# Designing a minibinder against a HicA family toxin

The target is a type II toxin-antitoxin system HicA family toxin from Gelria sp. Kuro-4.

Target sequence: MPPRFRDLKRYLETHGWVLVRNTDHFYYQKVLADGTVLRTRVSHALHKEIPPGQWQAILKYQLKVTEAEFWHGPAVD

Starting binder sequence: SNEVFQDAFELFERRYEGLPDEQKLEEAEEILQEIVRRMRRRARERDLDEEEVQEMISFFSDFFEDQLEDVKERLRRRRRSQ

A model of the two together, with the target as the first chain:
């Protein structure tokens, strides 16, 4: 089952990402220990499923985690 | 569909990712326009509605601008260290 934008938003908020802008989308950033800044955005249509191609790009290029890590990785709370 | 993003990221990897940073900066606009044209062409072939297409292009364009900002920051750091 593909995740919804709500699932992505919850992940970001429990894994050290910070909401930095809320305009046409929710925009999040995470600053890694080496100073690298990761960036992603979440549609306001939180109930909608993330299109599969977009989801794969989010994982690979923005979150830089595997799908397994997304669902089962340790939370930062 | 998935093929629209597949085309976009394939071109990104082929045309952009391997370039030296100065060349990435110089060629960025042309490369992005080429990728967006390819995305629109694939979207027409798959008969996607306009709202879906606009969201896909918006996502990719924002991603690309973030990548370009990283290049600009690396170049700024290099100049300061000289």
């Amino acid at each position: 089952m593909p995740p919804r934008f709500r699932d992505l938003k919850r992940y970001l908020e429990t894994h050290g990402w910070v909401l930095v802008r809320n305009t046409d989308h929710f925009y999040y950033q995470k600053v890694l220990a080496d100073g690298t800044v990761l960036r992603t955005r979440v549609s306001h249509a939180l109930h909608k499923e993330i299109p599969p191609g977009q989801w794969q790009a989010i994982l690979k290029y923005q979150l830089k985690v595997t799908e397994a890590e997304f669902w089962h990785g340790p939370a930062v709370d | 569909s998935n093929e629209v993003f597949q085309d976009a990221f394939e071109l990104f990897e082929r045309r952009y990712e391997g370039l030296p940073d100065e060349q990435k900066l110089e060629e960025a606009e042309e490369i992005l326009q080429e990728i967006v044209r390819r995305m629109r062409r694939r979207a027409r072939e798959r008969d996607l509605d306009e709202e879906e297409v606009q969201e896909m292009i918006s996502f990719f364009s924002d991603f690309f601008e973030d990548q370009l900002e990283d290049v600009k920051e690396r170049l700024r750091r290099r100049r300061r260290s000289q």

All structures and binding effects described here are computed predictions rather than laboratory measurements.

## The start of helix 1

In which direction do N to D at position 2 and L to K at position 32 push the starting design's predicted binding? Upward. The binder's N2 hydrogen-bonds to the backbone of target G53, whereas D2 rests against target P51 and P52. Position 32, in helix 2, has no lasting target contact either way. Position 2 is the more visible change, but the step cannot separate the replacements. Both carry forward in the best design so far.

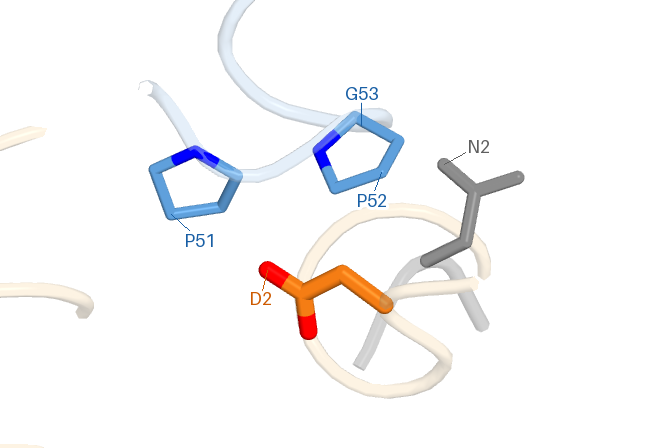
N to D at position 2 near target P51, P52 and G53, with the old side chain gray, the new one orange and target residues blue. In every panel, a dashed line is a polar contact in that particular model; a bond that most other predictions lack is treated as absent in the text.

Suppose someone claims that D to N at position 2 with F to W at position 5 impairs recognition of the target. Is that true? Yes, predicted recognition is severely impaired, and neither is kept. The binder's N2 only grazes target G53. Its F5 lies against target P51, G53 and Q54, while W5 keeps just the latter two. The larger ring may fit poorly, though the loss of aspartate could also contribute.

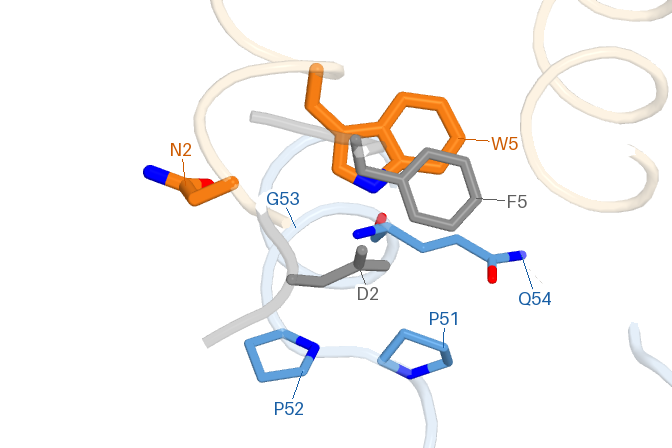
F to W at position 5 and D to N at position 2, with target P51, P52, G53 and Q54.

## The faces of helices 1 and 3

Does a variant with E to G at position 17 and D to W at position 62 show enhanced affinity over the best design so far? No, predicted affinity is comparable, and the pair is dropped. In the binder's loop, G17 gives up the hydrogen bond and packing with target Y61. On helix 3, W62 trades a salt bridge to target R41 for packing across Y27, R39, T40, R41 and Q62. Gains and losses may cancel.

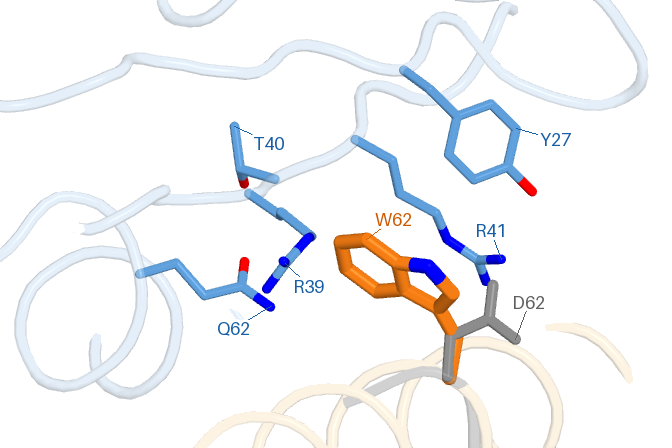
D to W at position 62, with target Y27, R39, T40, R41 and Q62.

How do F to I at position 12 and S to N at position 58 alter recognition? It worsens greatly in the prediction, so both are discarded. Beforehand, the binder's F12 leans on target Y61 and its S58 hydrogen-bonds to target R41. Afterward, the binder cannot be placed reliably on the target, leaving no contacts to explain which replacement matters.

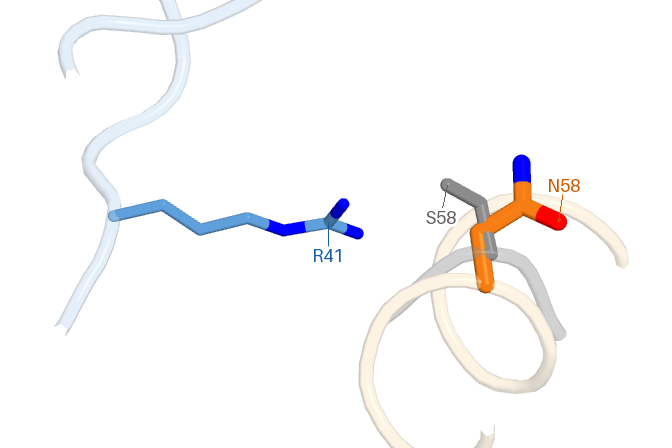
S to N at position 58, beside target R41.

After F to W at position 5 and F to Q at position 9, does the binder hold the target more or less avidly? Far less avidly, the prediction suggests, and neither stays. The binder's W5 again lacks the contact with target P51, and polar Q9 loses the phenylalanine's packing against target A57. A nonpolar side chain probably suits that alanine better, but tryptophan may account for much of the decline.

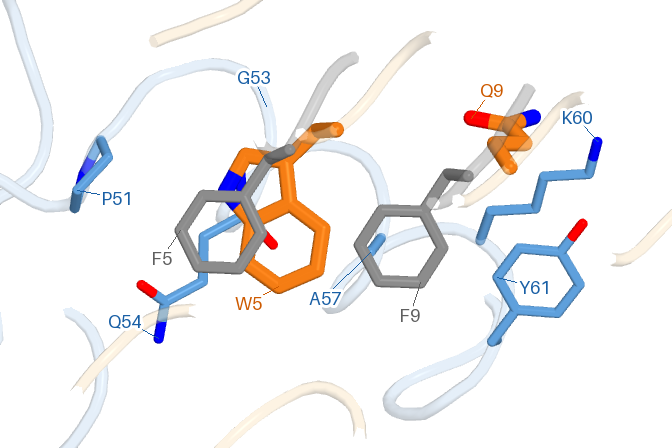
F to W at position 5 and F to Q at position 9, with target P51, G53, Q54, A57, K60 and Y61.

Which way does F to M at position 9, on its own, move predicted binding? Upward, and this becomes the best design so far. The binder's F9 touches target A57, while M9 reaches both A57 and Y61. The neighboring binder F5 also shifts from target P51 toward A57. Methionine is nonpolar yet flexible, which plausibly lets it fill this space better than a rigid ring.

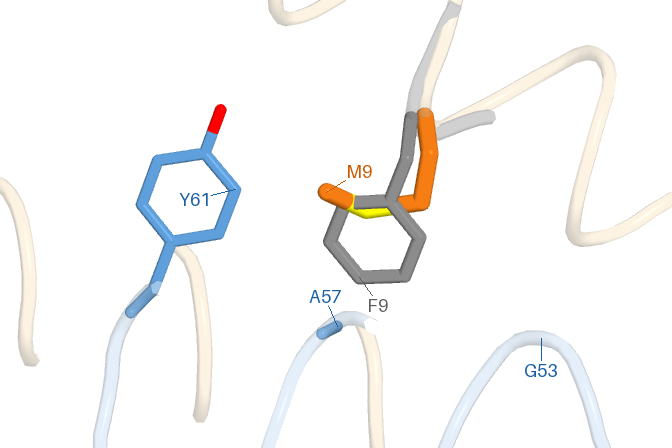
F to M at position 9, with target G53, A57 and Y61.

Is it true that M to F at position 9 with F to W at position 59 would impair recognition? True, the computed recognition is weaker, and M9 and F59 remain. The binder's F9 loses target Y61. Its W59 keeps target R41, Q54 and I58 and adds Q62, but binder E55 and S58 lose their polar bonds to R41. Undoing the helpful methionine may be explanation enough, so the tryptophan's own effect is uncertain.

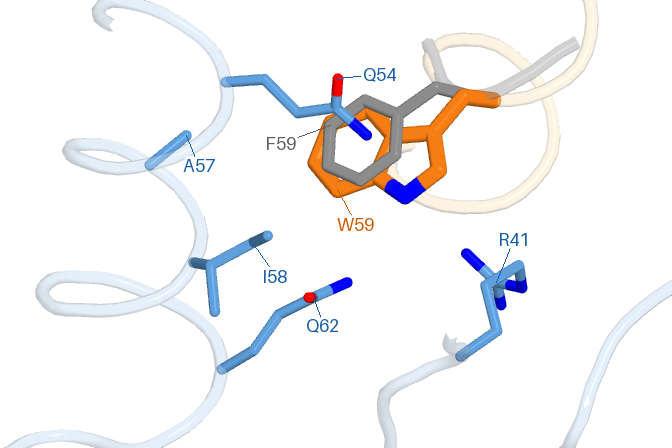
F to W at position 59, with target R41, Q54, A57, I58 and Q62.

Does D to I at position 2 enhance affinity? No, predicted affinity is sharply diminished, and aspartate stays. In the best design so far, the binder's D2 touches target P52 and hydrogen-bonds to the backbone of G53. Isoleucine keeps the proline contact but cannot form that bond, and several helix 3 contacts also vanish. Target G53 lies at the start of a helix, where exposed backbone NH groups often welcome a carboxylate, a likely reason for the preference.

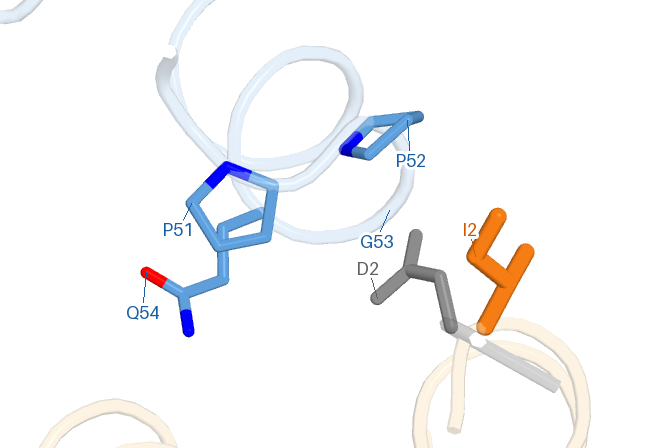
D to I at position 2, with target P51, P52, G53 and Q54.

What does R to A at position 80 do to recognition? Predicted recognition is essentially unchanged, and the replacement is not adopted. Near the end of helix 3, neither side chain holds a steady target contact. The binder's R77 loses a hydrogen bond to the backbone of target G35, at no evident cost.

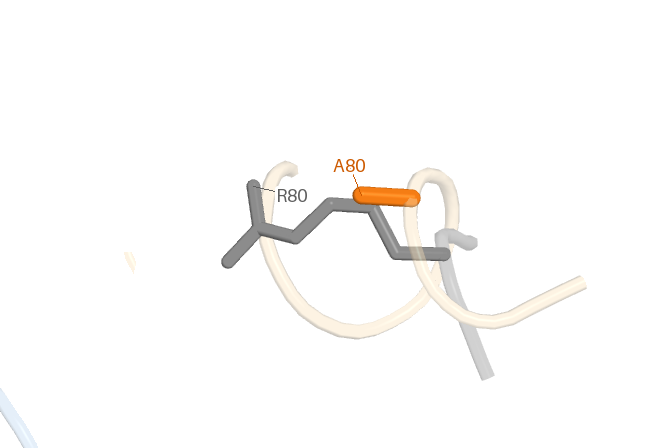
R to A at position 80, with no target residue close enough to be drawn.

With F to Y at position 5, is binding more or less avid? Much less avid, according to the prediction, so phenylalanine stays. The binder's F5 covers target G53, Q54 and A57. Tyrosine loses A57 while gaining P51 and a hydrogen bond to Q54. That bond does not rescue it. Taken with the tryptophan variants, this suggests a snug site that tolerates nothing larger than phenylalanine.

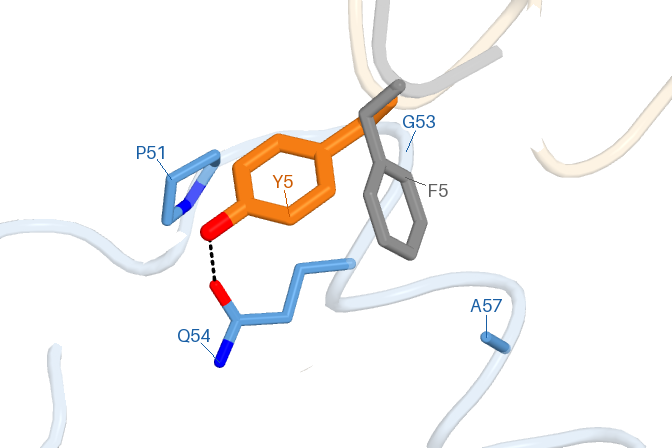
F to Y at position 5, with target P51, G53, Q54 and A57.

## Helix 3 and its neighbors

Where do M to H at position 56 and D to E at position 70 send predicted binding? Upward, and both join the best design so far. The binder's M56 scarcely reaches target Q54, whereas H56 hydrogen-bonds to it and nestles against both Q54 and P51. The longer E70 switches its salt bridge from target R39 to K64, and binder Q67 gains a hydrogen bond to the backbone of target Y61. Either replacement, or both, could supply the benefit.

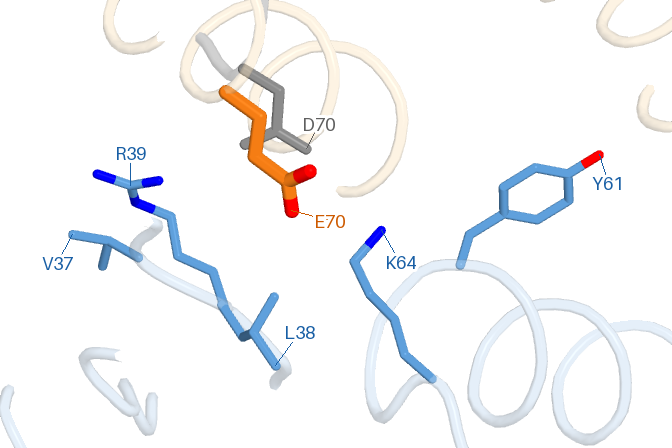
D to E at position 70, with target V37, L38, R39, Y61 and K64.

Would it be fair to say that D to F at position 66 impairs recognition? No, modelled recognition holds steady, and D66 is retained. The binder's aspartate lies against target R39, while phenylalanine spreads over Y27, R39 and T40. The broader contact may merely offset removing a negative charge from beside an arginine.

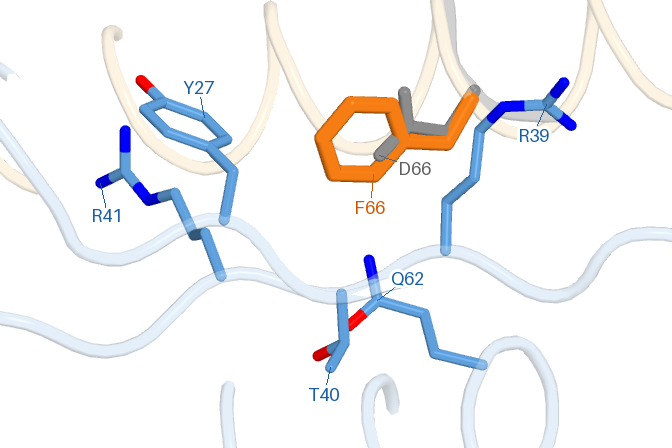
D to F at position 66, with target Y27, R39, T40, R41 and Q62.

Do S to D at position 58 and E to L at position 69 raise affinity above the best design so far? No, the expected affinity is similar, and neither is carried forward. The binder's D58 only brushes target R41, losing the serine's hydrogen bond, and L69 rests on target R39 as the glutamate does. An acid near an arginine does not automatically make a salt bridge.

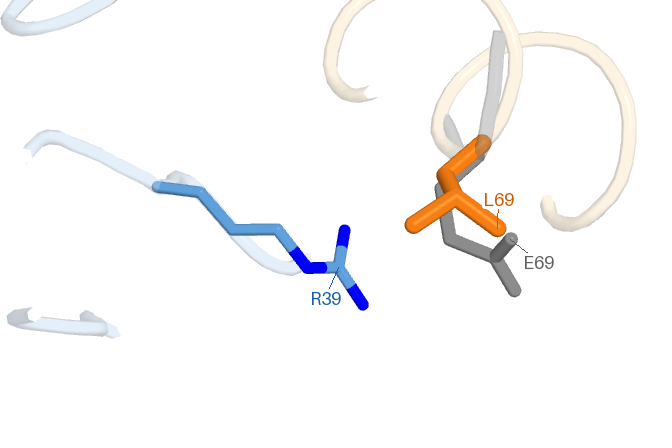
E to L at position 69, beside target R39.

How does recognition respond to E to N at position 17 and Q to Y at position 67? It is predicted to stay about the same, so the pair is set aside. The binder's N17 preserves both the hydrogen bond and the packing with target Y61. Its Y67 swaps a hydrogen bond to that residue's backbone for packing against it, apparently an even exchange.

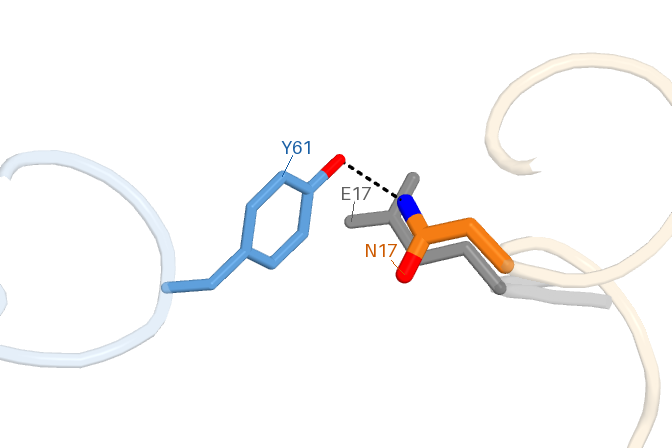
E to N at position 17, beside target Y61.

After D to N at position 62 and E to R at position 70, is the target bound more or less avidly? Less avidly, the model indicates, and both acids stay. The binder's N62 touches target R41 without a salt bridge, and binder E55 loses its bridge there too. Its R70 hydrogen-bonds to the backbone of target Y61 but brings positive charge close to K64. Poorer charge matching is a plausible cause, though the two contributions are not separated.

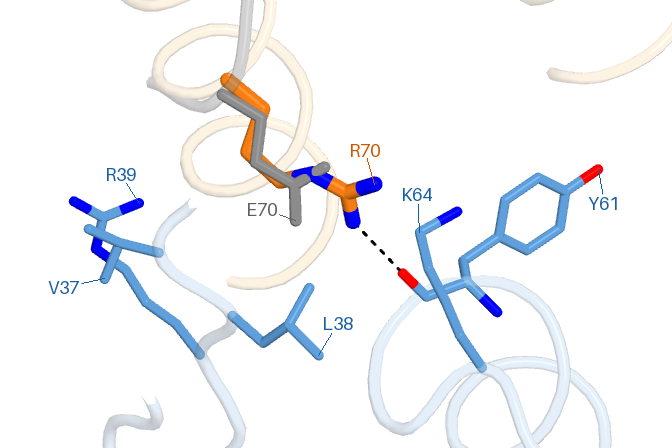
E to R at position 70, with target V37, L38, R39, Y61 and K64.

In which direction do F to Y at position 5 and E to L at position 73 shift predicted binding? Steeply downward, and both are rejected. The binder's Y5 keeps target G53, Q54 and A57 this time, but binder H56 loses its hold on Q54. Leucine gives up E73's packing on target V37 and salt bridge to R39. Since tyrosine alone already causes a large predicted drop, this step says little about position 73.

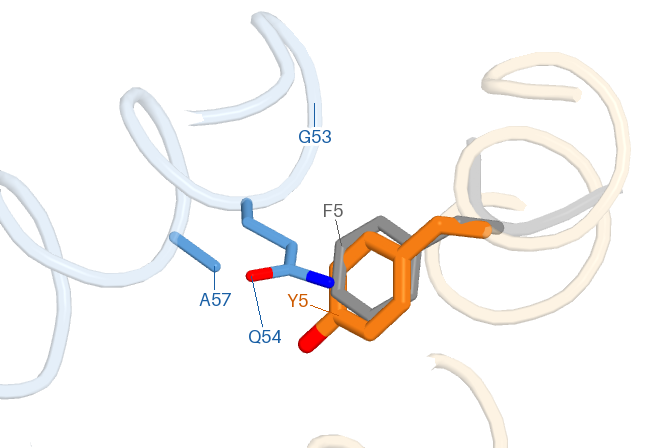
F to Y at position 5, with target G53, Q54 and A57.

## The rim around target Y61

Consider the claim that E to D at position 17 with R to L at position 46 impairs recognition. Does it hold? No, computed recognition stays level, and neither is adopted. The binder's shorter D17 still touches and hydrogen-bonds to target Y61. Position 46, in helix 2, makes no lasting target contact with either side chain.

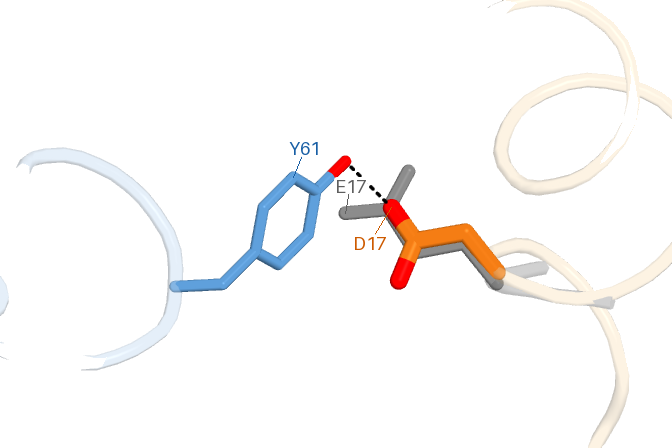
E to D at position 17, beside target Y61.

Is affinity enhanced by F to L at position 12 with E to L at position 17? No, it is predicted to be comparable, and the best design so far stands. The binder's L12 loses contact with target Y61, while L17 touches it without a hydrogen bond. Neither the ring contact at position 12 nor the bond at position 17 appears essential.

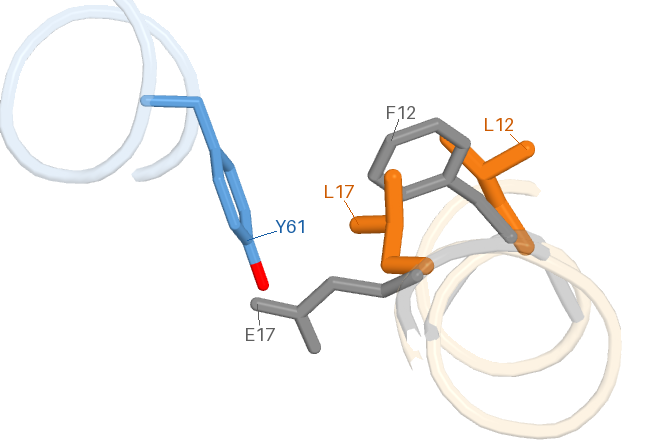
E to L at position 17 and F to L at position 12, beside target Y61.

How does E to D at position 13 alter recognition? The prediction shows little change, and E13 stays. The binder's D13 keeps the hydrogen bond to target Y61 but loses the packing against it and the salt bridge to target K60. That bridge may be worth little, as is common for charge pairs exposed to water.

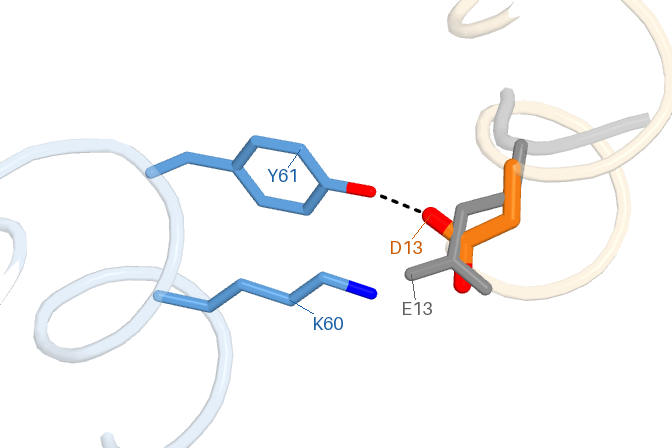
E to D at position 13, with target K60 and Y61.

## The whole interface

The best design overall carries N to D at position 2, F to M at position 9, L to K at position 32, M to H at position 56 and D to E at position 70. It is predicted to bind far better than the starting design, with a confidently modelled interface.

Final binder sequence: SDEVFQDAMELFERRYEGLPDEQKLEEAEEIKQEIVRRMRRRARERDLDEEEVQEHISFFSDFFEDQLEEVKERLRRRRRSQ

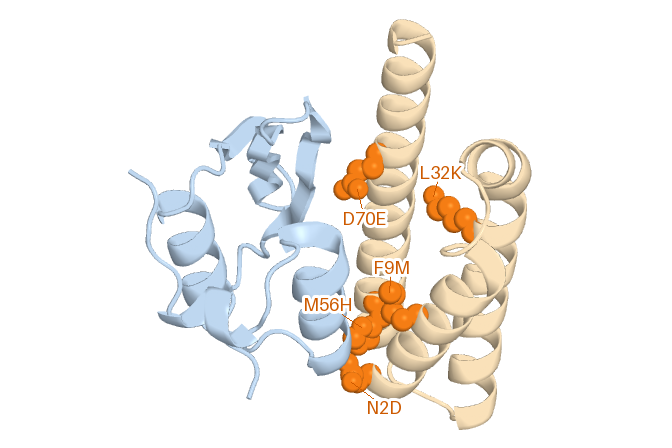
The whole final complex, with the target pale blue, the binder pale orange and side chains that differ from the start as orange spheres.

The predictions favor a close fit between binder helix 1 and the target's surface from P52 to Y61. They prefer aspartate at position 2 for the backbone of target G53, phenylalanine at position 5 over target G53, Q54 and A57, and flexible, nonpolar methionine at position 9 against target A57 and Y61.

On helix 3, the favored design keeps F59 against target R41, Q54 and I58, and F63 against target Y61 and Q62, although F63 is never varied. It places H56 at target Q54, and acids opposite the target's positive charges: E55 and D62 at R41, E70 at K64 and E73 at R39. The support for H56 and E70 is joint. Binder positions 13, 17, 66, 67, 69 and 80 accept the alternatives tried, without predicted gain.

The predictions argue against isoleucine at position 2 and larger rings at position 5. They also disfavor, as pairs, I12 with N58, F9 with W59, and N62 with R70, which sets like charges together. Extra contacts alone do not earn better predicted binding, so the favored side chains are those whose size and polarity suit their patch of the target.